The starting design is an 83-residue minibinder whose three helices lie against a transcriptional regulator from Streptomyces sioyaensis, covering several strands, their loops and a neighbouring helix.

Target sequence, possibly one domain of the protein: MTAYRVTARHAAKWWALEVPDLPGVFSQAKRLDKAEEAAREAIAVMLDVETEDVEVEIEPVLPSSRMHVG

Starting binder: MDEETREYLEGLWQRQEALFSGGKFRRLSEAERQALIEVNRRGYRRAVRALERGEADEDEAAREFTLDLIRVYRRAIELLEAQ

In silico complex, binder last:
Amino acid sequence: MTAYRVTARHAAKWWALEVPDLPGVFSQAKRLDKAEEAAREAIAVMLDVETEDVEVEIEPVLPSSRMHVG
Amino acid sequence: MDEETREYLEGLWQRQEALFSGGKFRRLSEAERQALIEVNRRGYRRAVRALERGEADEDEAAREFTLDLIRVYRRAIELLEAQ
Repeated sequence: MTAYRVTARHAAKWWALEVPDLPGVFSQAKRLDKAEEAAREAIAVMLDVETEDVEVEIEPVLPSSRMHVG
Repeated sequence: MDEETREYLEGLWQRQEALFSGGKFRRLSEAERQALIEVNRRGYRRAVRALERGEADEDEAAREFTLDLIRVYRRAIELLEAQ
């Protein structure tokens, strides 16, 4: 069983999805509840497996506090 | 309002270019390269479809981001195919 961590960053009304363990994999979804499906599809392509065989953990990235980043 | 978004996109551009140009850290295997081409083709189609369905028309920033994603996908494919 392979569970992949997927970072989900909210940007301009989209969720940008990256997979740290699979560098280069990028996808997007309009809503977070759709992000799991989008990530599974991208990972399944990379692994050459069925989408149903991919497990993901969606990890939303909250906006950083803007304390000193200019 | 888009400072964080622009920084993300710029970072994404640079990461993709480094990885897909046969960069200093790692060369992609042929299998990885072909799979990444397919992933990027699917992402491209998904973004174009979102424009066609009006799903990115919520505001100007959403549309601009979608167009930028299309550019990201297209460039990734170009770099991967040039290998």

Binder helices 1 and 3 rest mainly on the target's strands and loops, while helix 2 runs beside the target helix bearing Val45 and Met46. Every structure here is computed, and every statement about binding is inferred from those models, with nothing measured. Each round makes one replacement in the parent, the best binder so far.

## Round 1: Val39

Q: What does p.Val39Ala, which shortens a side chain in binder helix 2, do?

A: It gives a poorer predicted binder and is dropped. Valine nestles against target Ala42, Val45 and Met46, whereas alanine only grazes the first two. The lost methyl groups probably supplied useful nonpolar contact with this helix.

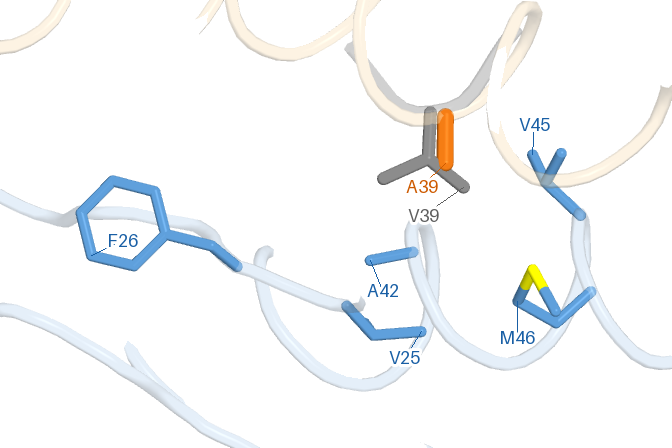
The site of p.Val39Ala, with the old side chain gray, the new one orange and target residues, including Ala42, Val45 and Met46, blue. Dashes in these pictures mark polar contacts in a single prediction; the text follows the consensus of the predictions, so the two can differ.

## Round 2: Leu36

Q: How does p.Leu36Val fare, one turn earlier?

A: The modelled interaction gets weaker, so leucine stays. It spans target Gly24 and Met46, but valine reaches only Met46. Both side chains are hydrophobic, which suggests that length matters for bridging the target's loop and helix.

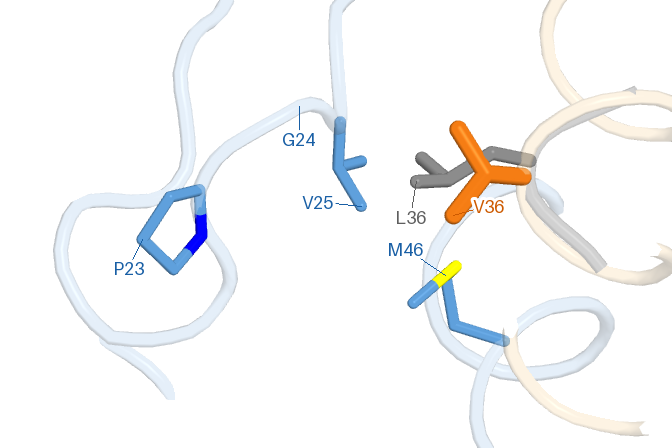
Binder p.Leu36Val beside target Pro23, Gly24, Val25 and Met46.

## Round 3: Glu4

Q: What follows from p.Glu4His, near the start of helix 1?

A: Predicted binding is about the same, and the parent stands. Glutamate leans on target Pro63, while histidine just brushes target Ser64. This peripheral contact seems to contribute little.

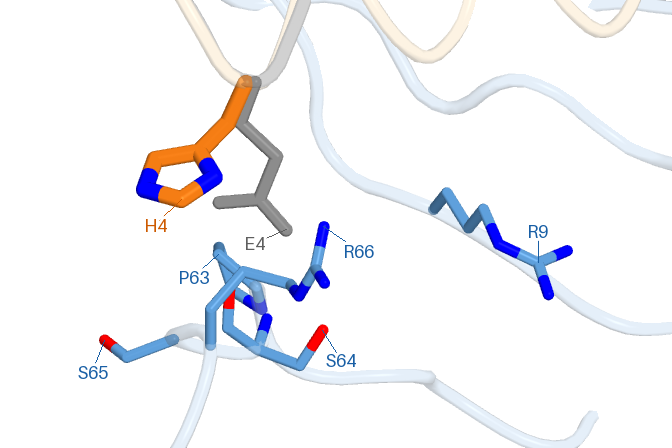
Binder p.Glu4His with target Arg9, Pro63 and Ser64.

## Round 4: Glu38

Q: What happens when p.Glu38Arg reverses a charge in helix 2?

A: The replacement is computed to be favorable and is carried forward. Glutamate rested against target Val45, and arginine instead hydrogen-bonds to that residue's backbone. Its long side chain can donate to a carbonyl, as a carboxylate cannot, which may explain the gain.

Neighbours shift too. Binder Val39 trades target Ala42 for Val25, binder Arg42 leaves target Val45, and binder Arg46 exchanges its salt bridge with target Glu41 for a hydrogen bond to the target's Gln28 backbone.

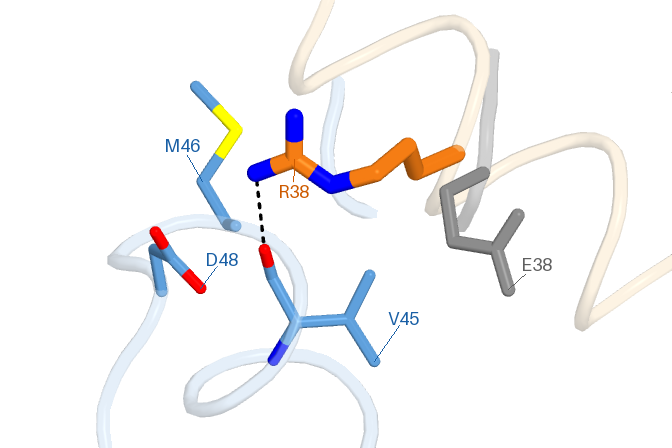
Binder p.Glu38Arg near target Val45, Met46 and Asp48.

## Round 5: Ala47

Q: Further along helix 2, what does the longer side chain of p.Ala47Met bring?

A: The modelled interaction is essentially unchanged, and alanine stays. Methionine lies against target Trp14 and Gln28, where alanine hardly reached Gln28, and binder Gln16 gains contact with target Gly24 and Phe26. However, binder Phe20 loses target Gly24 and binder Leu69 loses target Phe26, so gains and losses may cancel.

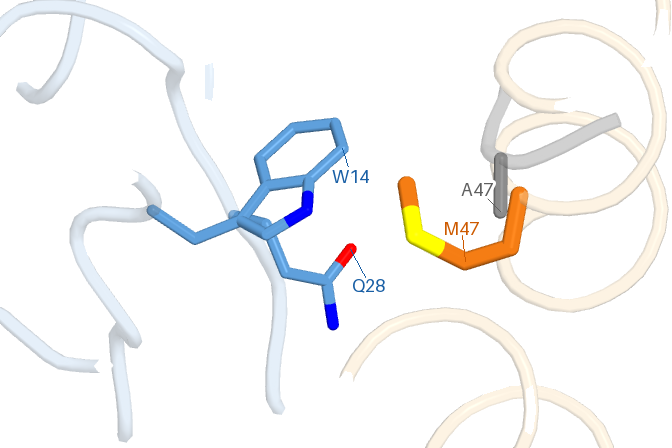
Binder p.Ala47Met beside target Trp14 and Gln28.

## Round 6: Tyr8

Q: How does removing a hydroxyl in helix 1, through p.Tyr8Phe, turn out?

A: It is computed to be roughly neutral and is not kept. Tyrosine contacts target Arg9, Ala16 and Glu18, hydrogen-bonding to the last. Phenylalanine keeps target Arg9 and Ala16 and meets Phe26 in place of Glu18. The hydrogen bond appears dispensable while a ring covers these strands.

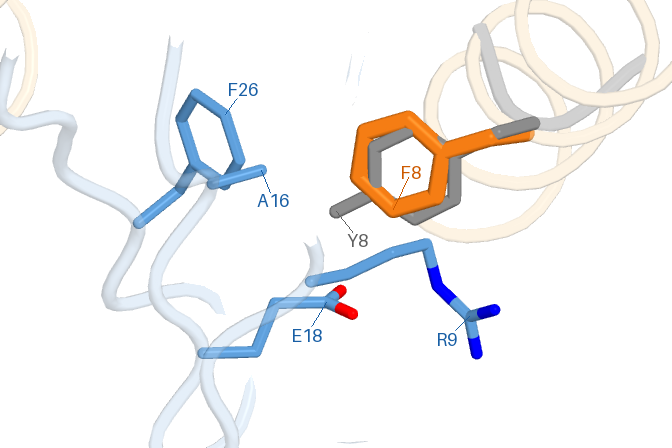
Binder p.Tyr8Phe among target Arg9, Ala16, Glu18 and Phe26.

## Round 7: Ala35

Q: What is the effect of p.Ala35Glu, which adds an acid early in helix 2?

A: The result is a far poorer predicted binder and is discarded. Either side chain touches target Met46, but with glutamate, binder Arg38 loses its bond to the target backbone. Binder Arg42 and Ala62 also lose packing against target Glu41 and Lys13, respectively. A carboxylate plausibly suits this nonpolar spot badly and may distract the nearby arginine.

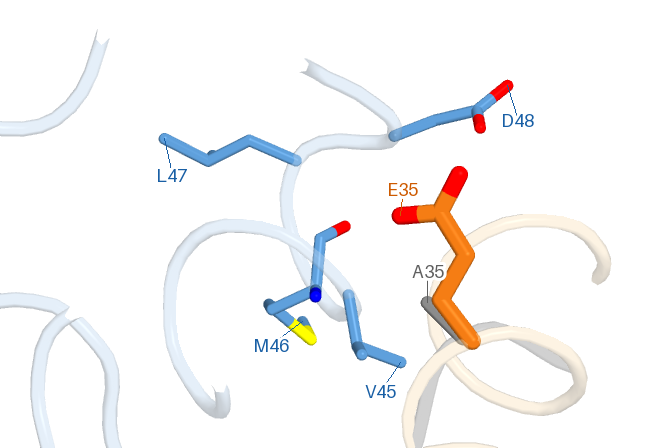
Binder p.Ala35Glu with target Val45, Met46, Leu47 and Asp48.

## Round 8: Arg42

Q: And p.Arg42Asp, a charge reversal midway along helix 2?

A: This is computed to be unfavorable, so arginine remains. In the parent it lies along target Glu41 and forms a salt bridge with it. Aspartate makes no lasting contact with the target, presumably because it is short and shares the glutamate's charge.

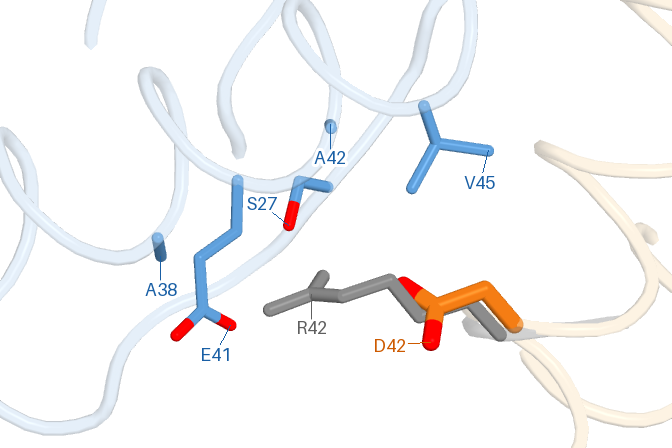
Binder p.Arg42Asp near target Ser27, Glu41 and Val45.

## Round 9: Glu32

Q: What comes of p.Glu32Ser, toward the beginning of helix 2?

A: Predicted binding holds about level, and the parent is retained. Both side chains only skim target Met46, so there seems to be little interaction to lose.

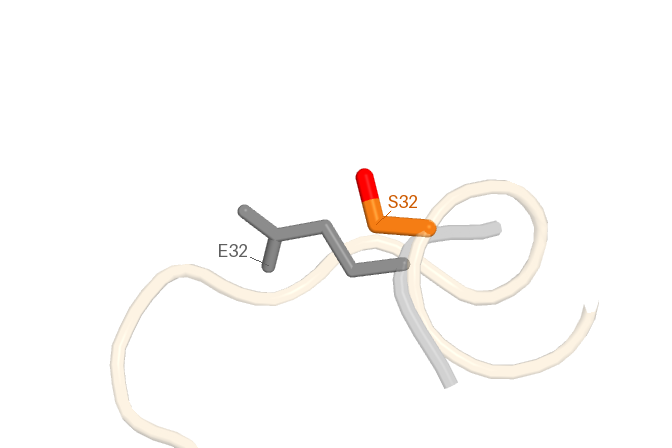
Binder p.Glu32Ser, with no target residue near enough to draw.

## Round 10: Val39

Q: How does p.Val39Ala behave now that the parent carries Arg38?

A: The modelled interaction gets much weaker, and valine stays. It contacts target Val25, Val45 and Met46, of which alanine keeps only Met46. Binder Arg42 slides from target Glu41 toward Val45, and binder Ala62 and Tyr73 lose some packing. New contacts from binder Arg38 and Val72 apparently fail to compensate. Losses in both backgrounds suggest that this hydrophobic patch needs filling.

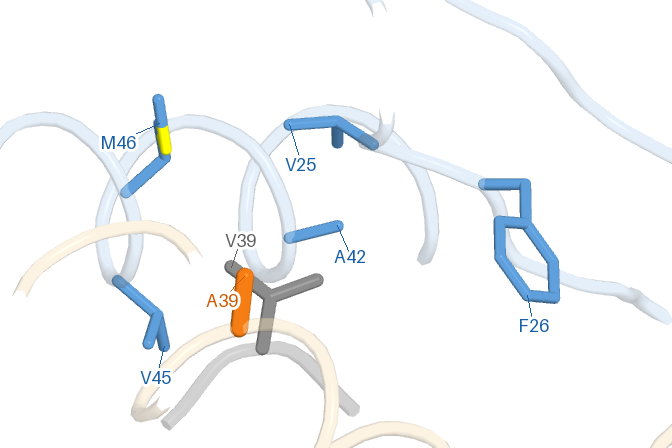
Binder p.Val39Ala facing target Val25, Val45 and Met46.

## Round 11: Ala50

Q: What does p.Ala50Phe do by placing a ring late in helix 2?

A: It yields a poorer predicted binder and is set aside. Alanine already meets target Trp14. Phenylalanine adds target Lys30, and other contacts appear elsewhere, but binder Glu55 loses its backbone hydrogen bond to that lysine. The ring may crowd the loop, so added contact need not help.

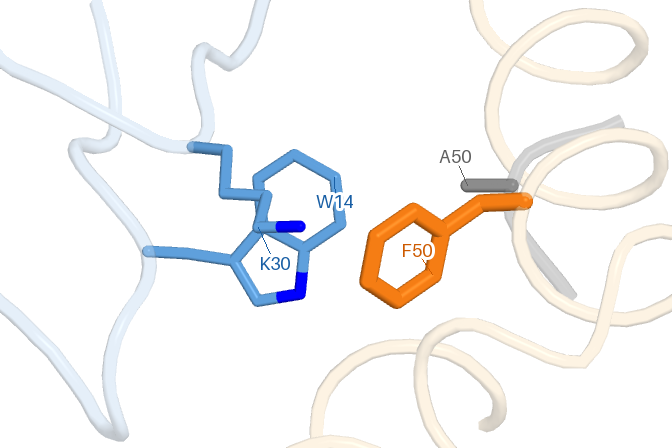
Binder p.Ala50Phe beside target Trp14 and Lys30.

## Round 12: Glu58

Q: In the loop before binder helix 3, how does p.Glu58Tyr fare?

A: The modelled interaction weakens, leaving the parent in place. Glutamate's salt bridge with target Lys30 gives way to tyrosine resting on target Lys13, which binder Ala62 no longer touches. An acid probably matches these lysines better than a neutral ring does.

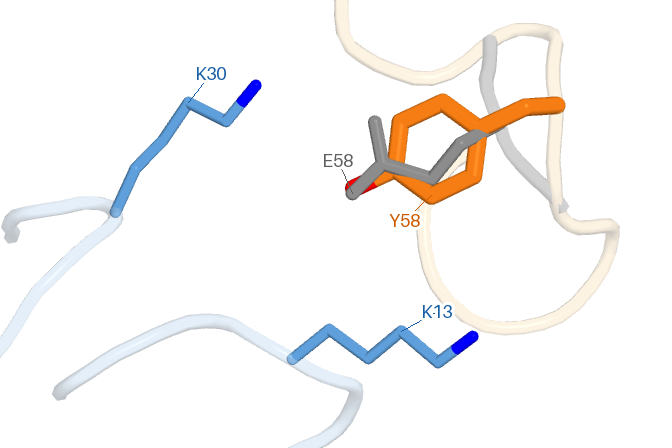
Binder p.Glu58Tyr with target Lys13 and Lys30.

## Round 13: Asn40

Q: Back in helix 2, what results from p.Asn40His?

A: The variant is a comparable predicted binder and is not adopted. Asparagine scarcely reaches target Gly24, whereas histidine hydrogen-bonds to its backbone. Binder Leu36 gains target Val25, but binder Arg42 loses packing against target Glu41, perhaps offsetting the new bond.

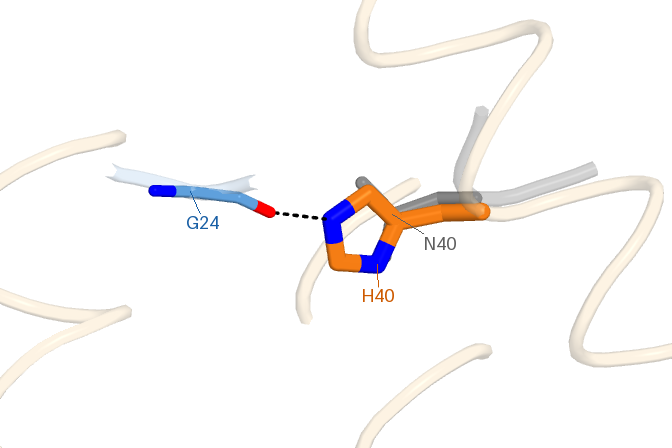
Binder p.Asn40His next to target Gly24.

## Round 14: Tyr8

Q: What happens when p.Tyr8Arg puts a positive charge in helix 1?

A: It is computed to be strongly unfavorable, and tyrosine is kept. Arginine still touches target Arg9 and bonds to the target's His10 backbone, but abandons target Ala16 and Glu18. Binder Arg15 also ends up near target Arg9. Lost ring coverage and crowded positive charges are both plausible causes.

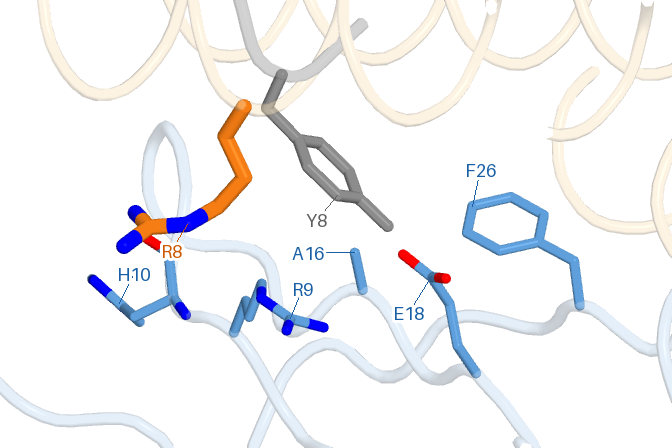
Binder p.Tyr8Arg among target Arg9, His10, Ala16 and Glu18.

## Round 15: Tyr73

Q: How does the design respond to p.Tyr73Lys in helix 3?

A: It becomes a much poorer predicted binder, so the parent stands. Tyrosine covers target Phe26 and Gln28 and hydrogen-bonds to the latter. Lysine offers only a bond to the target's Phe26 backbone, and binder Glu4 loses target Pro63. A flexible, charged chain seems a poor substitute for the broad ring.

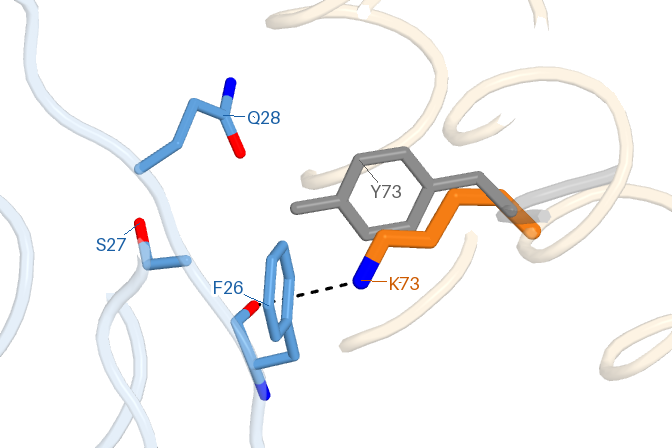
Binder p.Tyr73Lys beside target Phe26, Ser27 and Gln28.

## Round 16: Thr66

Q: What does p.Thr66Leu, exchanging polar for nonpolar in helix 3, do?

A: The modelled interaction gets stronger, and this variant becomes the parent. Threonine hydrogen-bonds to target Trp14, while leucine presses against it. The large indole may be better served by hydrophobic cover than by that bond. Binder Gly43 also gains a backbone hydrogen bond to target Gln28, and binder Asp59 takes over from Ala62 in packing against target Lys13.

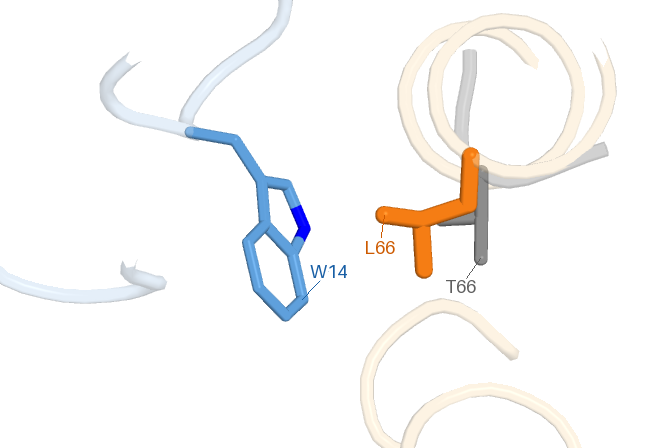
Binder p.Thr66Leu next to target Trp14.

## Round 17: Gln16

Q: What is the outcome of p.Gln16His in helix 1?

A: Predicted binding hardly moves, and glutamine stays. It lightly touches target Gly24 and Phe26, while histidine settles on Gly24 alone. Closer contact with this loop again brings no evident benefit.

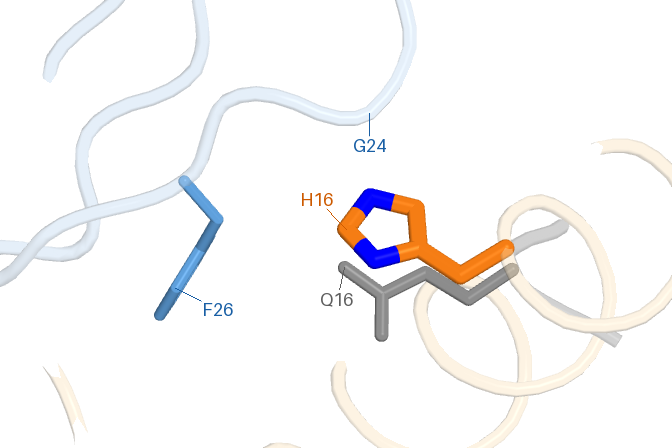
Binder p.Gln16His near target Gly24 and Phe26.

## Round 18: Tyr8

Q: How does a negative charge in helix 1, from p.Tyr8Glu, fare?

A: The modelled interaction becomes far weaker, and the replacement is dropped. Glutamate leaves target Arg9, Ala16 and Glu18 for a hydrogen bond to the target's Ser64 backbone. Among other shifts, binder Phe65 trades target Ala12 for Ala16. With either charge costly and phenylalanine tolerated, the aromatic ring is the likely requirement.

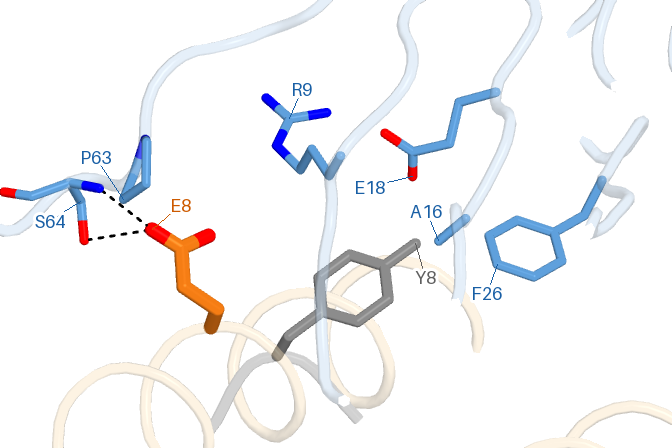
Binder p.Tyr8Glu with target Arg9, Ala16, Glu18 and Ser64.

## The resulting design

The best design carries p.Glu38Arg and p.Thr66Leu. It is a far better predicted binder than the start, with a confidently modelled interface.

Final binder: MDEETREYLEGLWQRQEALFSGGKFRRLSEAERQALIRVNRRGYRRAVRALERGEADEDEAAREFLLDLIRVYRRAIELLEAQ

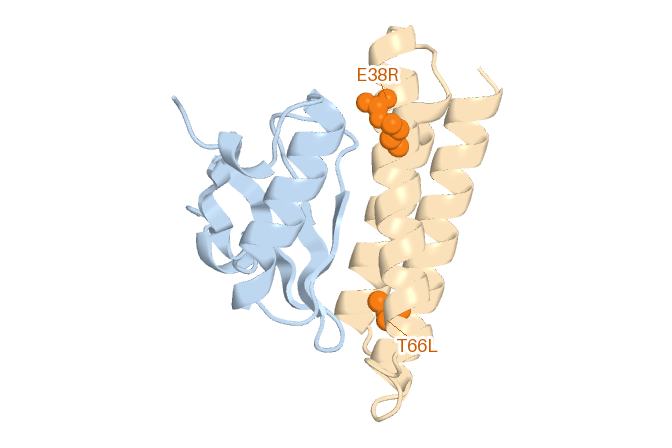
The whole final complex, with the target pale blue, the binder pale orange and the side chains from p.Glu38Arg and p.Thr66Leu as orange spheres.

## What this target wants

Over the target's strands, the predictions favor broad aromatic and nonpolar side chains: tyrosine or phenylalanine at binder position 8, tyrosine at 73 against target Phe26 and Gln28, and leucine at 66 against target Trp14. Around target Met46, they favor a fitted hydrophobic group of binder Ala35, Leu36 and Val39.

Beside these patches, the preferred charges have specific partners. Binder Arg38 reaches the target's Val45 backbone, binder Arg42 pairs with target Glu41, and an acid at binder position 58 suits the nearby target lysines, although its salt bridge is not seen in the final model.

The predictions disfavor charge at binder position 8, lysine at 73, acids at 35 or 42, shorter side chains at 36 or 39, and bulky rings at 50 or 58. The replacements tried at 4, 16, 32, 40 and 47 make little computed difference, even where they add contact.